The target is a putative bacterial pterin-4-alpha-carbinolamine dehydratase.

Target sequence: MSNLTVLSDTELKEALSQLSGWSIQSKKLHRKFEFKSFVKAFGFMTSLALVAESMGHHPEWSNVYNRVTIDLTTHDAGGITSKDVEFARKANDLAS

Starting binder sequence: SLAELRREVERAYETSGDEVDEFADELGIERPRKRAIYESLRRQQREALEAGDFEVTVRPLEN

Folding the sequences together gives this model.
């Protein structure tokens, strides 16, 4: 894994242009996913939990029925890093 | 209703098993660990439902 450095404003803006549905809220990458059913949302969460395990990087997230809310930051770095961007990209891939 | 939601949780549990196992294999996660992660998510969902909550703040499985 490369060095985890907080992304500059320019780097973050560029990453966001490639991350459909993600935004910055409370200085974290933020997205709400909505699925057609709880079954789909739970399957998504299960798969994404495995990604978190594999990366050693875990989101702040919650689930309400068919909706999943995810906030990403790298606590040890004090901000958003490339690891958060990678996680967000994988989340989008799993939701597609 | 609460009964309908419980049935949805059971269906999600049954539907995801094989696909999740294959995905865990692709990621190099041992199946006992995958099972522990899955059961943690299932337990958190059930506990929230029994408490009358429909929102689950998801916690990672501790090592």
């Amino acid at each position: 894994m490369s060095n985890l450095t907080v992304l500059s404003d320019t780097e973050l803006k560029e990453a966001l242009s490639q991350l459909s549905g993600w935004s910055i809220q409370s200085k974290k990458l933020h997205r709400k996913f909505e699925f057609k059913s709880f079954v789909k949302a739970f399957g998504f969460m299960t798969s994404l939990a495995l990604v978190a395990e594999s990366m050693g990087h875990h989101p702040e997230w919650s689930n309400v029925y068919n909706r999943v809310t995810i906030d990403l930051t790298t606590h040890d770095a004090g901000g958003i890093t490339s690891k958060d961007v990678e996680f967000a990209r994988k989340a989008n891939d799993l939701a597609s | 209703s609460l009964a309908e939601l419980r049935r949805e949780v059971e269906r999600a549990y049954e539907t995801s098993g094989d696909e999740v196992d294959e995905f865990a294999d692709e990621l190099g996660i041992e199946r006992p660990r995958k099972r522990a992660i899955y059961e943690s998510l299932r337990r958190q969902q059930r506990e929230a439902l029994e408490a009358g909550d429909f929102e689950v703040t998801v916690r990672p499985l501790e090592n």

All structures and effects on binding are computed predictions, presumably reasonable but never measured.

## Mutant 1

The binder receives p.Val20Thr in helix 1 and p.Leu41Ile in helix 2. In the starting design, the initial reference, Val20 touches target Thr46, and Leu41 touches target Phe42 and Thr46. The mutant ranks worse and is dropped. It yields no reliable model of the complex, and neither change can be singled out.

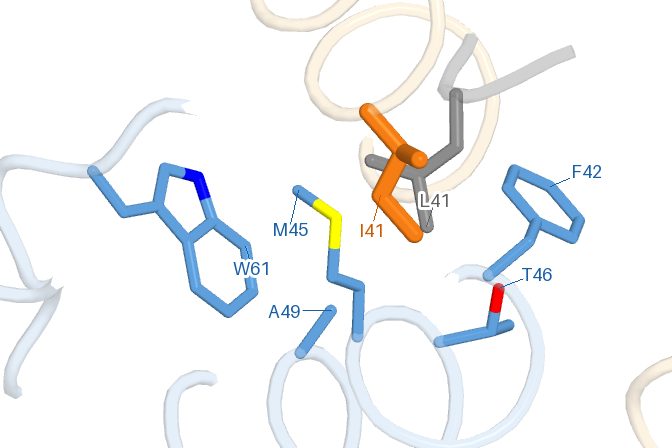
Binder p.Leu41Ile (old side chain gray, new orange) beside target Phe42, Met45 and Thr46 (blue). In every panel, a dashed line is a polar contact in that particular model; a bond that most other predictions lack is treated as absent in the text.

## Mutant 2

The change p.Ala12Leu enlarges a helix 1 residue lying against target Val39 and Phe42. It is predicted to impair binding severely, so alanine stays. The binder can no longer be placed with confidence, perhaps because leucine does not fit where the helix closely approaches the target.

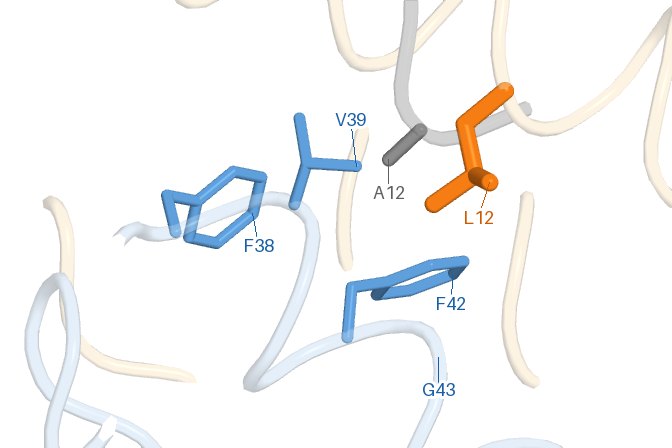
Binder p.Ala12Leu with target Phe38, Val39, Phe42 and Gly43.

## Mutant 3

In helix 1, p.Ser16Thr adds a methyl group to a residue that grazes target Gly43. The change is predicted to be harmless but is not adopted. Threonine only brushes target Phe42 and Gly43, apparently too lightly to matter here.

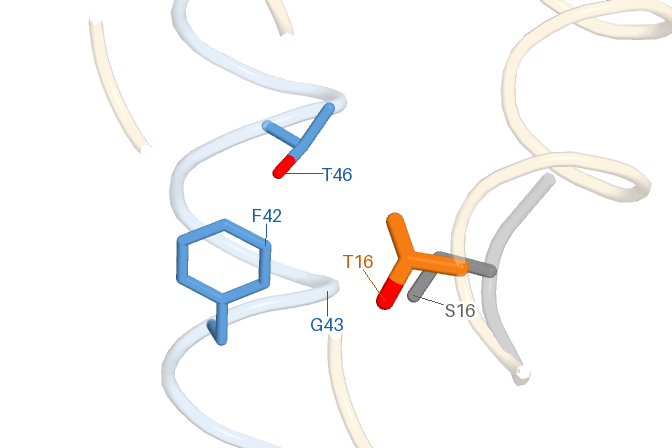
Binder p.Ser16Thr with target Phe42, Gly43 and Thr46.

## Mutant 4

Here p.Tyr13Ala in helix 1 accompanies p.Leu41Ile. Tyr13 has no stable target contact, whereas Leu41 rests on target Phe42 and Thr46. The pair ranks far worse and is discarded. No dependable pose emerges. Ile41, shared with mutant 1, is a suspect, although neither mutant isolates it.

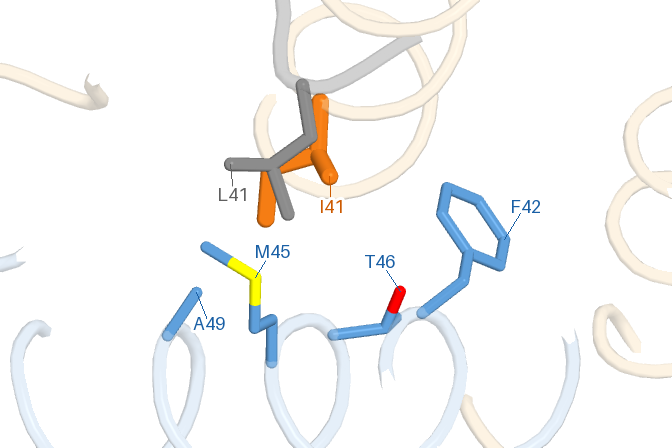
Binder p.Leu41Ile with target Phe42, Met45, Thr46 and Ala49.

## Mutant 5

This mutant combines p.Lys34Tyr in helix 2 with p.Phe54Ser in a loop. Lys34 lies against target Leu50, and Phe54 skims target Asn63, Val64 and Tyr65. The changes are predicted to diminish binding, and the reference stands. The modelled placement is too uncertain for contacts to explain why.

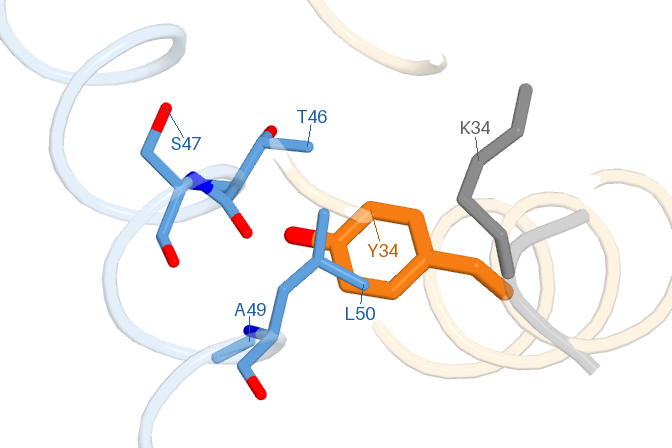
Binder p.Lys34Tyr, superimposed on the reference pose, with target Thr46, Ser47, Ala49 and Leu50.

## Mutant 6

The loop change p.Val58Ile extends a residue that touches target Trp61 and shares a backbone hydrogen bond with it. The mutant ranks level with the reference, which is retained. Isoleucine preserves both interactions and also reaches target Met45 and Ser62, but this extra packing alone seems insufficient.

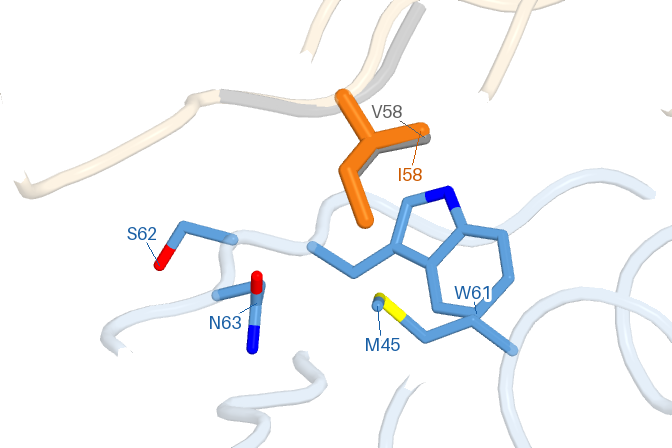
Binder p.Val58Ile with target Met45, Trp61, Ser62 and Asn63.

## Mutant 7

The changes p.Ser16Thr and p.Val58Ile now come together, replacing the serine near target Gly43 and the valine on target Trp61. This mutant ranks better and becomes the reference.

Thr16 settles against target Phe42 and Thr46, while Ile58 again meets target Met45, Trp61 and Ser62. Binder Val20 gains target Leu50, and binder Glu8 eases away from target Phe38. Since neither change helps alone, two small additions of nonpolar surface may cooperate in seating the binder.

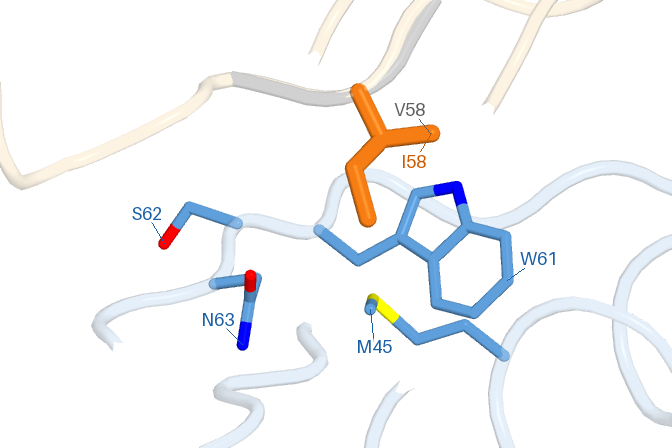
Binder p.Val58Ile beside target Met45, Trp61, Ser62 and Asn63.

## Mutant 8

With p.Ile58Ser, a small polar residue replaces the loop isoleucine covering target Met45, Trp61 and Ser62. The change is predicted to be very harmful and is rejected. No trustworthy complex results. Serine could in principle form the same backbone hydrogen bond, so the loop probably needs hydrophobic packing to hold it there.

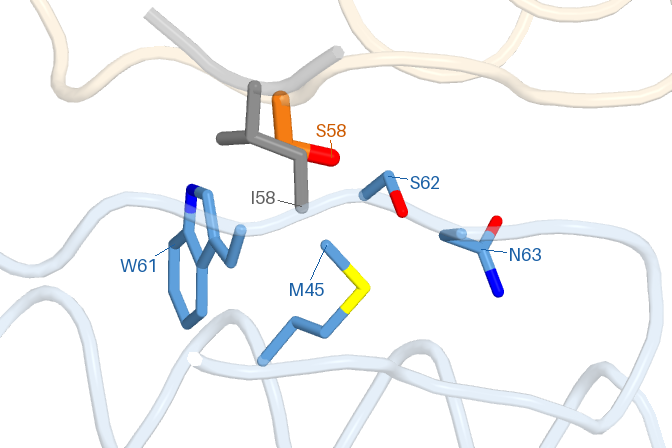
Binder p.Ile58Ser with target Met45, Trp61, Ser62 and Asn63.

## Mutant 9

The changes are p.Thr16Leu, p.Gln45Phe and p.Phe54Tyr. Thr16 contacts target Phe42 and Thr46, and Phe54 lightly touches target residues 63 to 65. Gln45, in helix 2, meets target Phe38 and Phe42 and hydrogen-bonds to target Asn63. The combination is predicted to impair binding and is not kept.

Leu16 lies on target Phe42 and Gly43, Tyr54 on target Tyr65, and Phe45 on target Phe38, Phe42, Met45 and Asn63. The hydrogen bond disappears, and binder Ala12 loses target Phe38. These losses may outweigh the added packing, though no single change can be blamed.

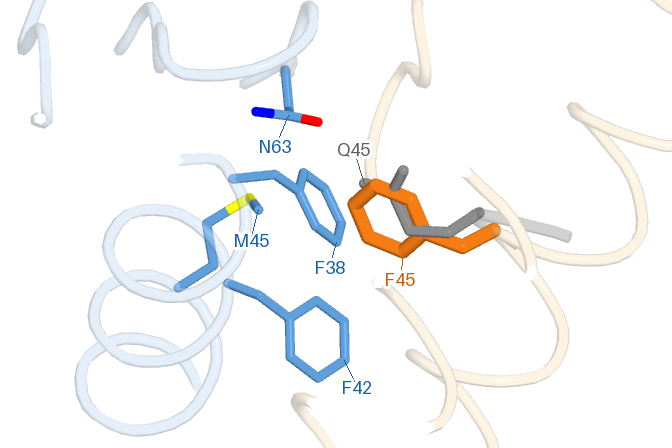
Binder p.Gln45Phe with target Phe38, Phe42, Met45 and Asn63.

## Mutant 10

Next, p.Glu8Leu in helix 1 is paired with p.Gln45His. Glu8 grazes target Phe38 and Val39, while Gln45 touches target Phe38 and Phe42 and bonds to target Asn63. The ranking is essentially unchanged, and the reference stays.

Leu8 packs against target Phe38, His45 adds target Met45, and binder Val20 loses target Leu50. Unlike phenylalanine, histidine keeps the hydrogen bond, which may explain why this ring is tolerated.

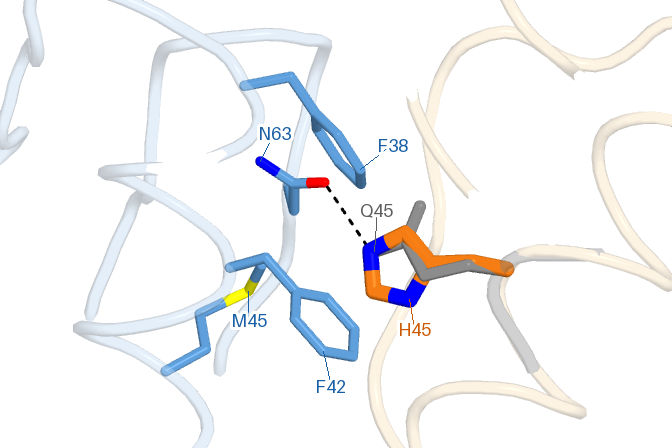
Binder p.Gln45His with target Phe38, Phe42, Met45 and Asn63.

## Mutant 11

This mutant carries p.Tyr13Ala, p.Phe23Leu and p.Leu41Met. In the current reference, Tyr13 touches target Phe42, and Leu41 touches target Phe42 and Thr46. Phe23, in helix 1, spans target Ser47, Leu50, Val51 and Leu94. Together the changes are predicted to boost binding, and all are carried forward.

Ala13 makes no stable contact, and Leu23 retains only target Ser47 and Leu50. Met41, however, adds target Met45 and Ala49. Its flexible, unbranched chain plausibly reaches further along the target helix, although its share of the gain is not isolated.

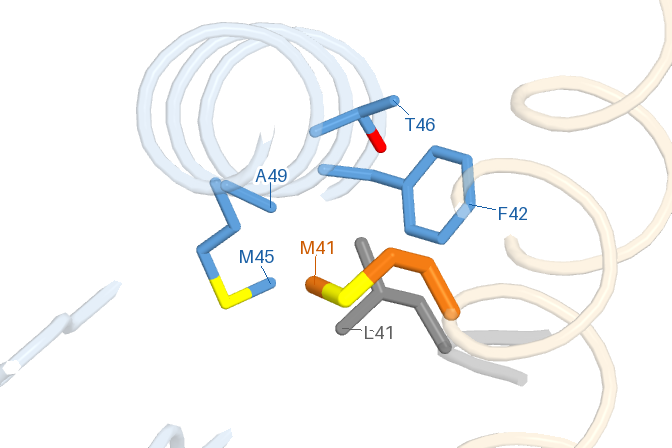
Binder p.Leu41Met with target Phe42, Met45, Thr46 and Ala49.

## Mutant 12

Helix 1 receives p.Leu5Met and p.Val20Thr. Leu5 rests on target Tyr65, and Val20 on target Thr46 and Leu50. The pair is predicted to be helpful and enters the reference.

Met5 keeps target Tyr65, Thr20 packs only against target Thr46, and binder Met41 loses that same threonine. These contacts do not explain the gain. Thr20 is evidently acceptable here, which casts further suspicion on Ile41 in mutant 1.

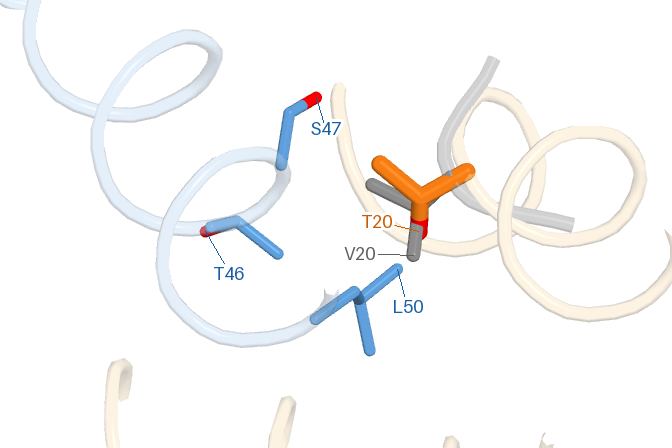
Binder p.Val20Thr with target Thr46, Ser47 and Leu50.

## Mutant 13

The lone change p.Met41Ile replaces the helix 2 methionine touching target Phe42, Met45 and Ala49. It ranks worse, so methionine remains.

Ile41 holds only target Phe42. Binder Tyr38 gains target Thr46, but binder Glu8 and Ile58 lose target Phe38 and Ser62, respectively. The shorter, β-branched side chain probably lacks the necessary reach, consistent with both earlier Ile41 mutants.

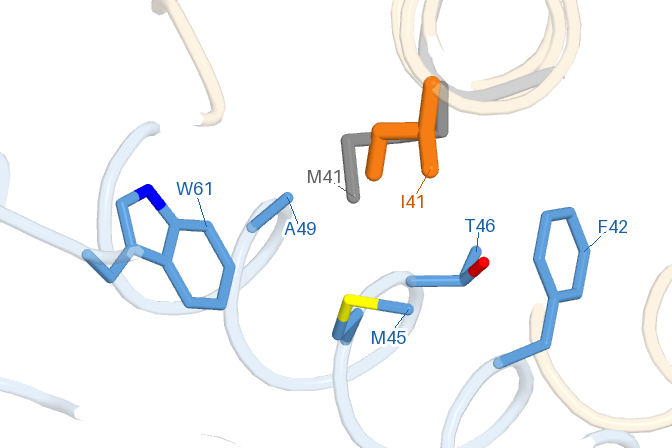
Binder p.Met41Ile with target Phe42, Met45, Thr46, Ala49 and Trp61.

## Mutant 14

In helix 2, p.Tyr38Leu replaces a ring in marginal contact with target Phe42 and Thr46. The change is predicted to improve binding greatly and is adopted.

Leu38 packs against both residues. Binder Ala13, Thr15 and Met41 gain target Phe42, Val39 and Thr46, respectively, while binder Met5 loses target Tyr65. The compact aliphatic side chain likely lets both helices settle more closely on the target.

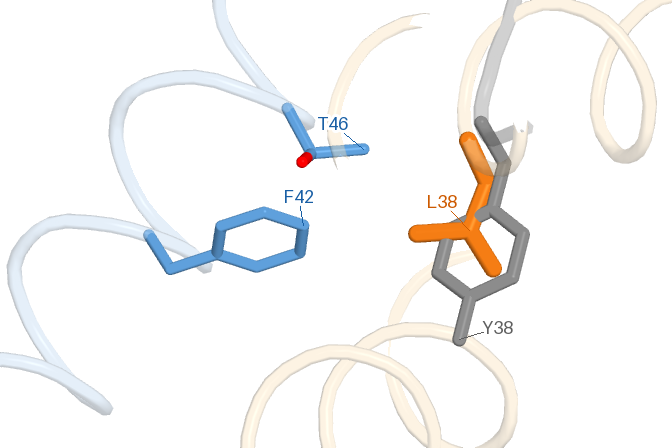
Binder p.Tyr38Leu with target Phe42 and Thr46.

## Mutant 15

Here p.Ala24Ile and p.Leu27Phe in helix 1 join the loop change p.Glu55Asn. Ala24 brushes target Leu50, and Leu27 covers target Leu50, Val51 and Ser54. Glu55 touches target Ser62 and Val64, hydrogen-bonding to the serine. The mutant ranks far worse and is set aside.

Ile24 finds no stable partner, Phe27 loses target Leu50, and Asn55 keeps only target Val64, although binder Met5 regains target Tyr65. Poorly fitting bulk in the helix, the lost hydrogen bond, or both could be responsible.

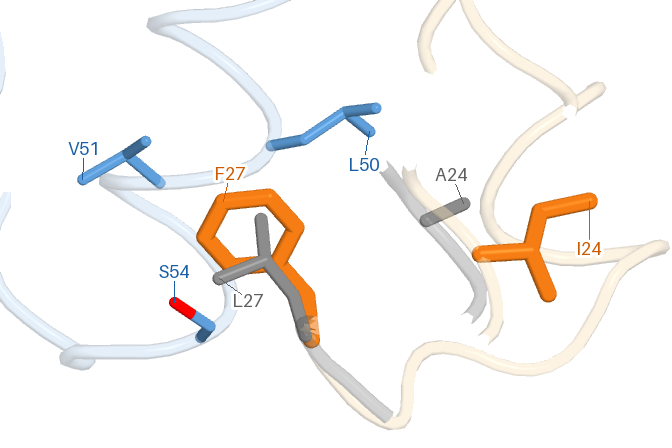
Binder p.Leu27Phe and p.Ala24Ile with target Leu50, Val51 and Ser54.

## Mutant 16

The helix 1 change p.Thr20Gln comes with p.Thr57Gln and p.Ile58Phe in the loop. Thr20 now only skims target Ser47 and Leu50, Thr57 grazes target Trp61 and Ser62, and Ile58 sits on target Met45, Trp61 and Ser62. The set is predicted to diminish binding sharply, leaving the reference in place.

Gln20 hydrogen-bonds to target Thr46, Ser47 and the Gly43 backbone. Gln57 packs against target Ser62, which Phe58 exchanges for target Asn63. Binder Met5 and Met41 gain contacts, but binder Glu8 loses a hydrogen bond to target Tyr65, and binder Ala13 and Thr15 lose target Phe42 and Val39. The larger residues may displace helix 1, at a cost that the new bonds do not repay.

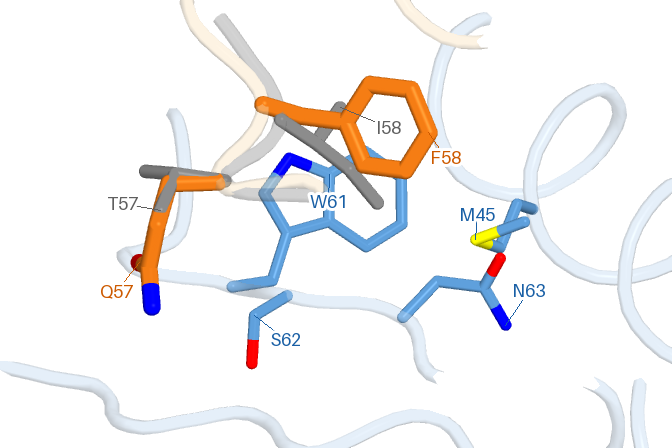
Binder p.Ile58Phe and p.Thr57Gln with target Met45, Trp61, Ser62 and Asn63.

## Final design

Mutant 14 is the best overall and ranks far better than the start, with a confidently predicted interface. It carries p.Leu5Met, p.Tyr13Ala, p.Ser16Thr, p.Val20Thr, p.Phe23Leu, p.Tyr38Leu, p.Leu41Met and p.Val58Ile.

Final sequence: SLAEMRREVERAAETTGDETDELADELGIERPRKRAILESMRRQQREALEAGDFEVTIRPLEN

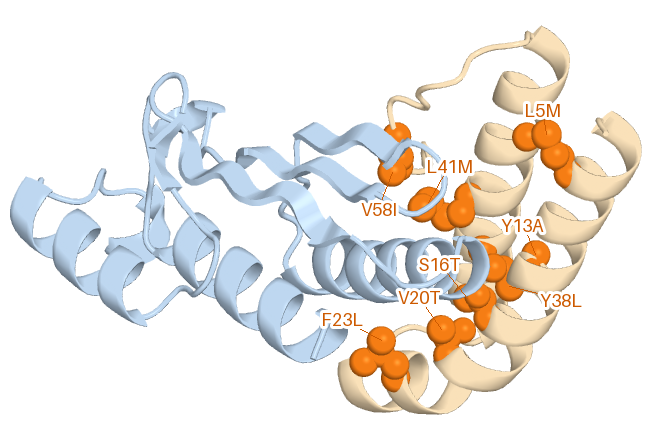
The final complex, with the target pale blue, the binder pale orange and side chains that differ from the start as orange spheres.

## What the predictions favor

The predictions favor closely fitting, mostly nonpolar side chains along the target helix from Phe38 to Ser54. Around target Phe42 and Thr46, the binder does best with a small Ala12, a compact Leu38 and a long, flexible Met41, while Thr16 helps when paired with Ile58. Binder Leu23, Leu27, Ile29, Lys34 and Ile37 surround target Leu50.

Binder Val56 and Ile58 form backbone hydrogen bonds with the target strand at Asn63 and Trp61, and a medium-sized aliphatic residue suits position 58. Binder position 45 appears to prefer a side chain that can hydrogen-bond to target Asn63. Binder Glu8 and Glu55 hydrogen-bond to target Tyr65 and Ser62, and binder Arg33 forms a salt bridge with target Glu53, although none of these is tested alone.

In the binder, the predictions disfavor leucine at 12, tyrosine at 38, isoleucine at 41 and serine at 58. Less certainly, since the evidence comes from combined changes, they also disfavor new aromatic bulk at 27, 34 and 58, and phenylalanine at 45.